# Fitting a nanobody to a charged helical surface

How can a binder cover nonpolar patches ringed by arginine, lysine and glutamate without stranding polar groups away from water? That is the problem posed by this largely helical site on a Streptomyces protein containing a LysR-type helix-turn-helix domain.

Target sequence: MELRQLTCFVTVAEELHFGRAAKRLHVVQPAVSQQVRNLERSLKVTLFERSTREVLLTEAGKELLPLARAVLRSVKMAEIVAARHTAQARTMPRTGGSPESLGRGE

Starting nanobody: QVQLVESGGGLVQPGGSLRLSCVDSRSSFSGKDKNWYRQAPGKERELVAALLFYGDTYYADSVKGRFTISRDNAKNTVYLQMRDLKPEDTAVYYCNLRNGLGGRDSPWGQGTQVTVSS

Every structure and binding outcome here is a model's prediction, and none comes from an assay. Numbering runs sequentially along each chain, without an antibody scheme. Mutations are always in the binder, and each candidate is compared with the parent, the best design so far.

## Candidate 1

What do Asp56Glu in CDR2 and Leu101Ile in CDR3 do?

The candidate is predicted to bind more weakly. In the parent, Asp56 forms a salt bridge with target Arg73, and Leu101 rests against target Thr7. The mutant cannot be placed reliably, so the contacts cannot show why these conservative changes cost anything.

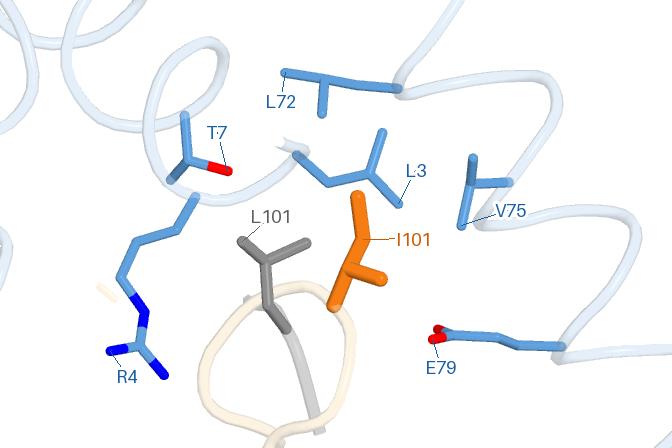
Leu101Ile near target Arg4 and Thr7, with the old side chain gray, the new one orange and target residues blue. Each close-up shows one of several predicted models, with close polar atoms joined by dashes; a bond that most other predictions lack is treated as absent in the text.

## Candidate 2

How do Ser27Asp in CDR1 and Leu52Glu in CDR2 fare?

Predicted binding weakens. Ser27 only grazes target His26, while Leu52 lies against target Lys76. Glutamate might pair with that lysine but sacrifices a nonpolar surface; no dependable arrangement emerges to test the idea.

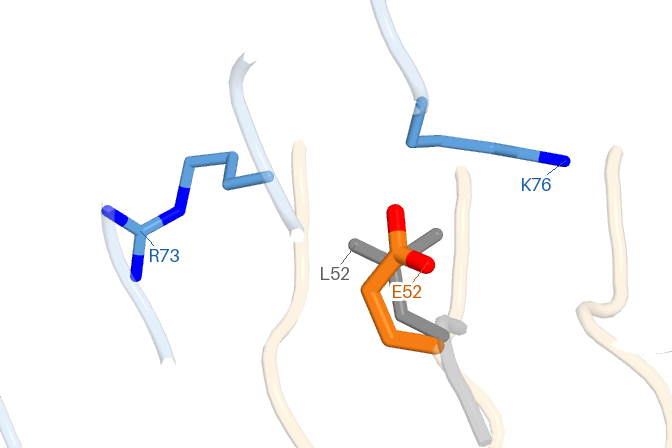
Leu52Glu beside target Arg73 and Lys76.

## Candidate 3

What follows from Ser30Glu in CDR1 with Tyr54Phe in CDR2?

This pair is predicted to bind far more tightly and becomes the parent. Tyr54's hydrogen bonds to the backbone of target Arg69 and Arg73 go, but Phe54 nestles among target Val10, Arg69, Leu72 and Arg73 as the binder repositions. A plain ring may suit these nonpolar surfaces better. Glu30 presses against target Arg24, which serine only brushed, though it also nears the like-charged target Glu15. The mutations' contributions cannot be separated.

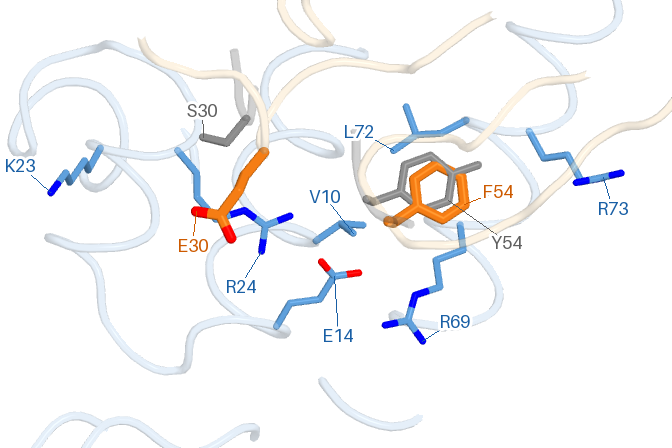
Tyr54Phe and Ser30Glu with target Val10, Arg24, Arg69, Leu72 and Arg73.

## Candidate 4

What about Ser28Ile in CDR1 and Tyr58His in CDR2?

Weaker binding is predicted. Although the binder moves, residue 28 still meets target His26, and residue 58 still meets target Met77 and Ile80. Histidine may cover that greasy pair less well, but the contacts do not settle it.

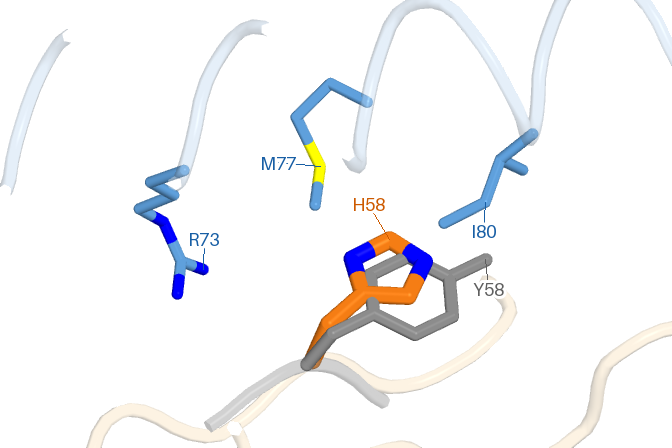
Tyr58His beside target Met77 and Ile80.

## Candidate 5

What happens with Phe53Thr and Tyr58Phe, both in CDR2?

The model predicts much weaker binding and finds no trustworthy placement. The parent's Phe53 spans target Thr7, Val10 and Leu72, a patch threonine is probably too small to cover. Tyr58, against target Met77 and Ile80, loses only its hydroxyl, but may contribute too.

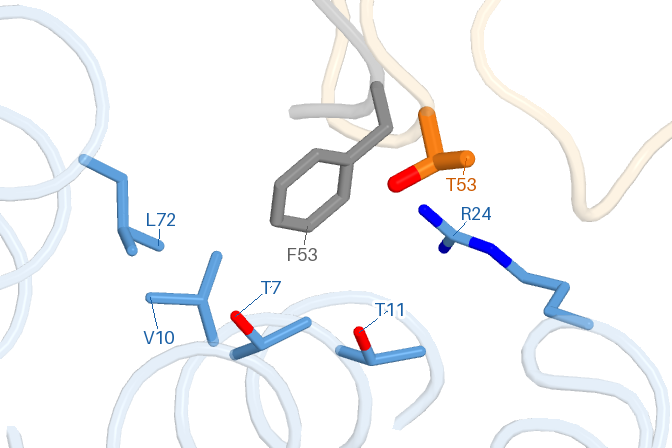
Phe53Thr near target Thr7, Val10 and Leu72.

## Candidate 6

How does CDR1 respond to Gly31Ile with Asn35Glu?

Predicted binding becomes far weaker. Ile31 leans on target Arg24 and Leu25, where glycine hardly reached, and Glu35 replaces a hydrogen bond to target Lys76 with a salt bridge. Binder Asp33 also pairs with that lysine, but the binder moves and its Leu101 leaves target Arg4. Added contacts need not mean a better fit.

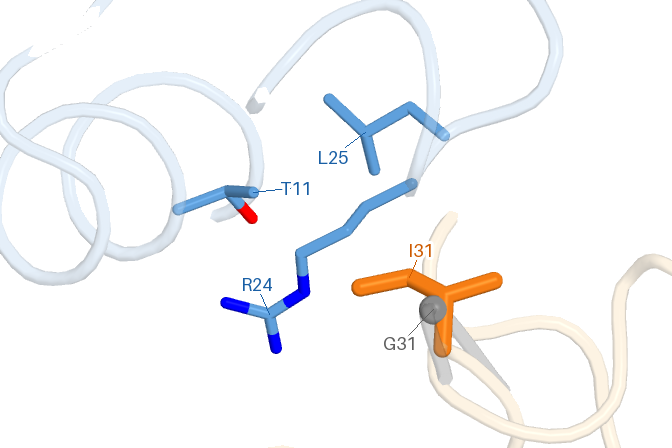
Gly31Ile beside target Arg24 and Leu25.

## Candidate 7

Where do Phe53Tyr and Tyr58Val in CDR2 lead?

They are predicted to bind more weakly. Tyr53 hydrogen-bonds to the backbone of target Thr7 and touches target Thr11, but gives up target Val10 and Leu72. Val58 keeps tyrosine's partners and adds target Arg73 and Lys76, while binder Thr57 loses its bond to that arginine. The lost nonpolar contacts may outweigh the gains.

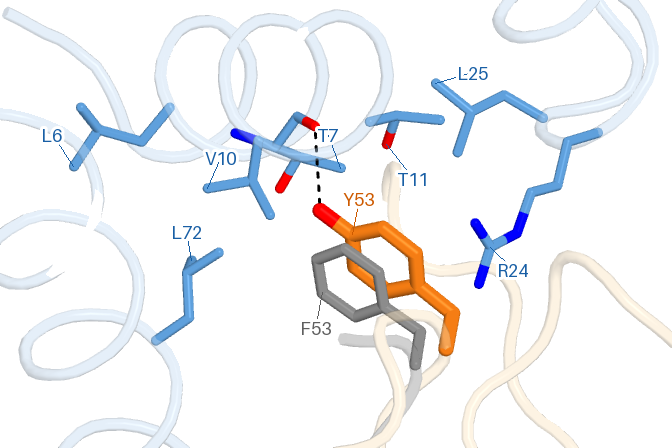
Phe53Tyr among target Thr7, Val10, Thr11 and Leu72.

## Candidate 8

What does Arg98Tyr in CDR3 do alone?

It weakens predicted binding. Arg98 forms a salt bridge with target Glu79, which neutral tyrosine only skims. Binder Gly100 and Leu101 also lose contacts, suggesting that the charge pair helps position the loop.

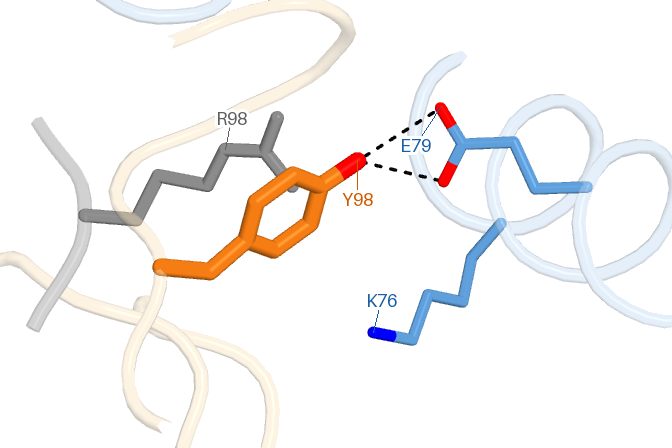
Arg98Tyr near target Lys76 and Glu79.

## Candidate 9

How do Ser27Gln and Glu30Ser in CDR1 compare with the parent?

Tighter binding is predicted, and both carry forward. Gln27, like serine, scarcely meets target His26. The restored Ser30 keeps contact with target Arg24, adds a backbone hydrogen bond to it and removes the charge near target Glu15. That plausibly helps, though neither mutation is tested alone.

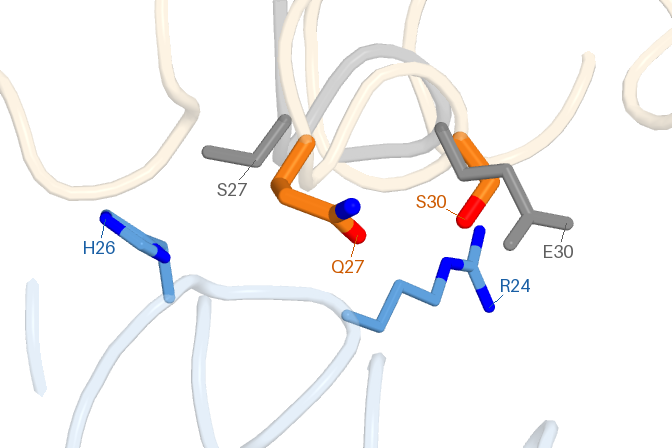
Glu30Ser and Ser27Gln with target Arg24 and His26.

## Candidate 10

What comes of Leu101Tyr in CDR3?

The candidate is predicted to bind more weakly. Leu101 fits among target Arg4, Thr7, Leu25 and Val27, with a backbone hydrogen bond to that arginine. Tyrosine loses this bond and the valine contact, and binder Asn99 and Gly100 lose hydrogen bonds too. The ring is probably too bulky.

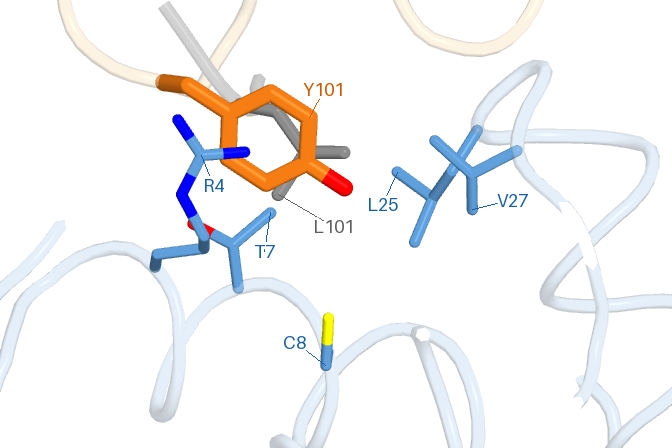
Leu101Tyr among target Arg4, Thr7, Leu25 and Val27.

## Candidate 11

What is the effect of Gly31Val in CDR1?

Predicted binding falls sharply. Valine presses on target Arg24 and Leu25, which glycine only skirts, and the hydrogen bonds from binder Ser30 and Asn99 to those residues disappear. As with isoleucine, a branched side chain seems to wedge the surfaces out of register.

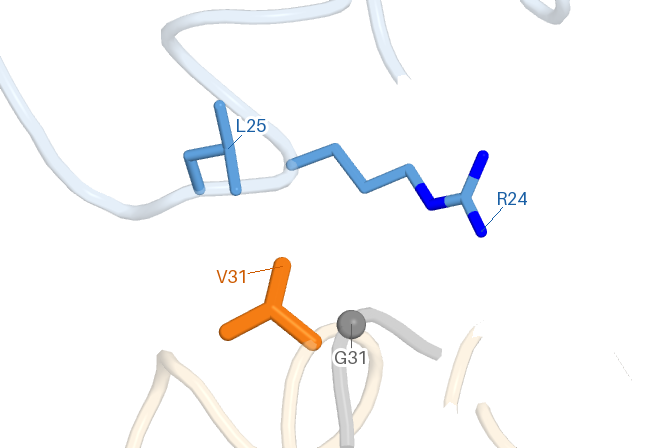
Gly31Val beside target Arg24 and Leu25.

## Candidate 12

What do Phe54Tyr in CDR2 and Asp105Asn in CDR3 bring?

Together they are predicted to bind far more weakly. Tyr54 regains its bonds to the backbone of target Arg69 and Arg73, but binder Leu52 leaves that second arginine and binder Asn99 releases target Leu25. Residue 105 makes no lasting contact either way. With candidate 3, this points to the hydroxyl without isolating it.

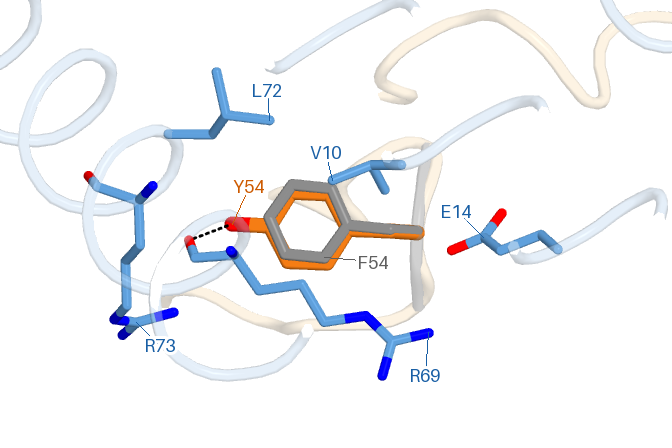
Phe54Tyr among target Val10, Arg69, Leu72 and Arg73.

## Candidate 13

How does the CDR3 charge reversal Asp105Arg fare?

The prediction is weaker binding. Neither side chain engages the target consistently, yet binder Ser30 and Asn99 lose their hydrogen bonds to target Arg24 and Leu25. Any effect appears indirect, perhaps through loop shape.

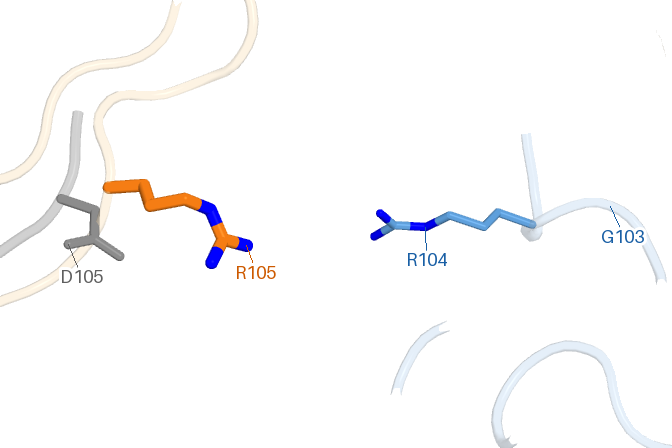
Asp105Arg with target Gly103 and Arg104.

## Candidate 14

What happens with Gly100Arg in CDR3?

It is predicted to bind much more tightly and becomes the parent. Glycine's backbone bond to target Thr7 gives way to an arginine that lies against target Leu72 and hydrogen-bonds to its backbone. The long side chain apparently supplies both nonpolar contact and a donor. As the binder resettles, its framework Glu44 gains a salt bridge with target Arg90.

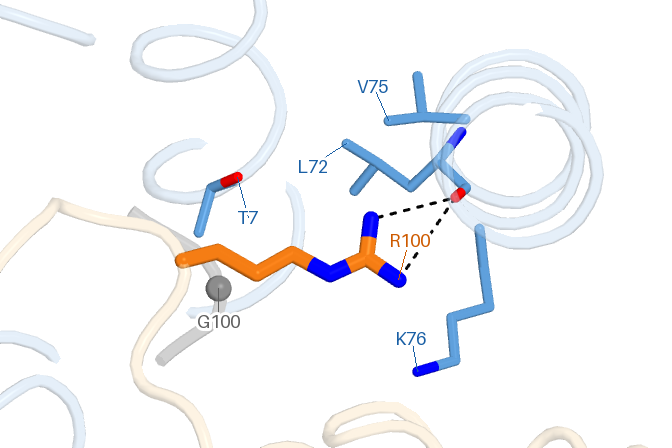
Gly100Arg near target Thr7, Leu72 and Val75.

## Candidate 15

What results from Asn35Met in CDR1 and Asp105Gly in CDR3?

Binding is predicted to weaken. Methionine touches target Lys76 but gives up asparagine's hydrogen bond to it, a plausible cost. Residue 105 still has no regular partner, though glycine could loosen the loop.

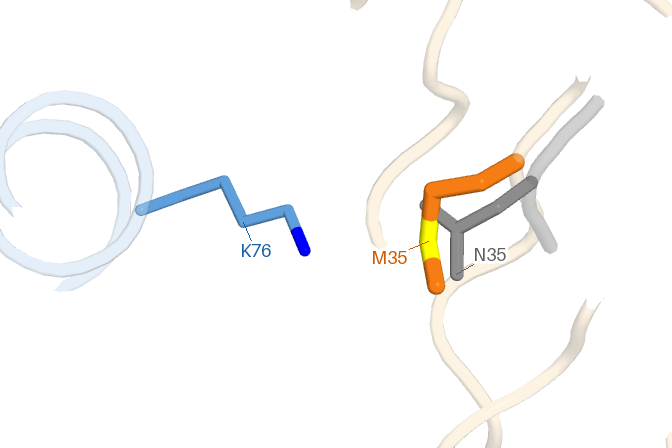
Asn35Met beside target Lys76.

## Candidate 16

What about Leu52Gln and Phe53His in CDR2?

Far weaker binding is predicted, with no reliable arrangement. In the parent, Leu52 lies along target Arg73 and Lys76, and Phe53 covers target Thr7, Val10 and Leu72. Both replacements are more polar and probably suit these carbon-rich surfaces poorly.

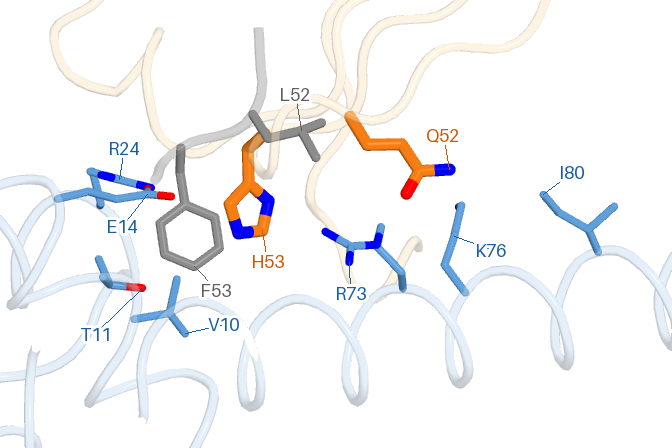
Phe53His and Leu52Gln with target Val10, Arg73 and Lys76.

## Candidate 17

What does lengthening a CDR3 amide, Asn99Gln, do?

The candidate is predicted to bind more weakly. The hydrogen bond to the backbone of target Leu25 survives, but binder Leu101 slips off target Val27. The extra methylene may nudge the loop aside.

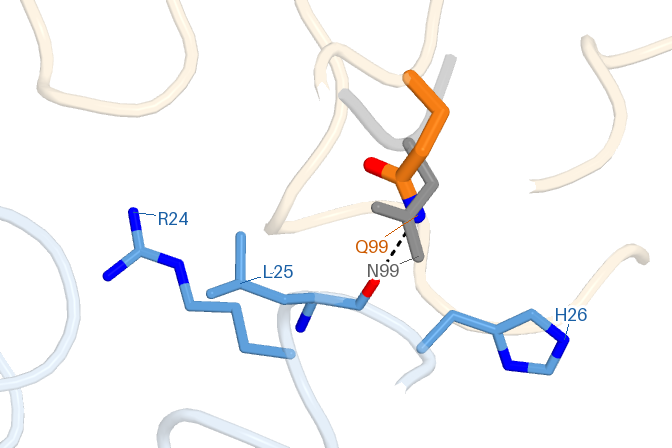
Asn99Gln near target Leu25 and His26.

## Candidate 18

How do Ser28Asp in CDR1 and Arg100Glu in CDR3 perform?

Predicted binding drops steeply. Asp28 stays against target His26 and adds a backbone hydrogen bond. Glu100, however, abandons target Leu72 and only brushes target Thr7, while binder Asn99 releases target Leu25. Glutamate cannot donate arginine's hydrogen bond, making it the likelier cause.

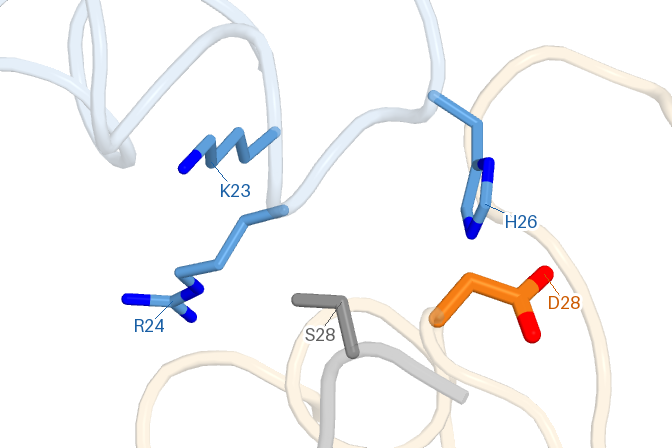
Ser28Asp near target Arg24 and His26.

## What this target wants

Candidate 14 is the best overall, carrying Ser27Gln, Tyr54Phe and Gly100Arg, with Ser30 restored. It is predicted to bind far more tightly than the starting nanobody, through a confidently modelled interface.

Final nanobody: QVQLVESGGGLVQPGGSLRLSCVDSRQSFSGKDKNWYRQAPGKERELVAALLFFGDTYYADSVKGRFTISRDNAKNTVYLQMRDLKPEDTAVYYCNLRNRLGGRDSPWGQGTQVTVSS

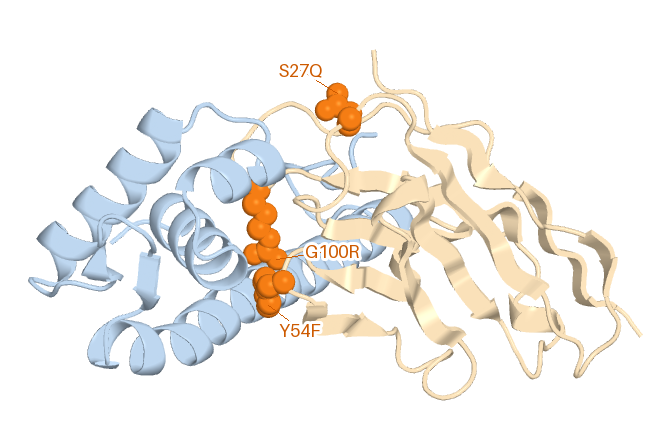
The final complex, with the target pale blue, the binder pale orange and side chains that differ from the start as orange spheres.

The predictions favor a nonpolar CDR2 core: phenylalanines at binder positions 53 and 54 over target Val10 and Leu72, leucine at 52 along target Arg73 and Lys76, and tyrosine at 58 on target Met77 and Ile80. Much of this evidence comes from paired mutations. In CDR3, single mutations support arginine at 100 reaching target Leu72, leucine at 101 between target Arg4 and Val27, asparagine at 99 bonding to target Leu25, and arginine at 98.

Around this core, the favored design pairs binder Ser30, Asn35, Glu44 and Asp56 with target Arg24, Lys76, Arg90 and Arg73, respectively. The predictions argue against branched side chains at binder position 31, extra bulk at 99 or 101, polar replacements at 52 to 54, acid at 100, and replacing Asp105, despite its lack of a steady partner.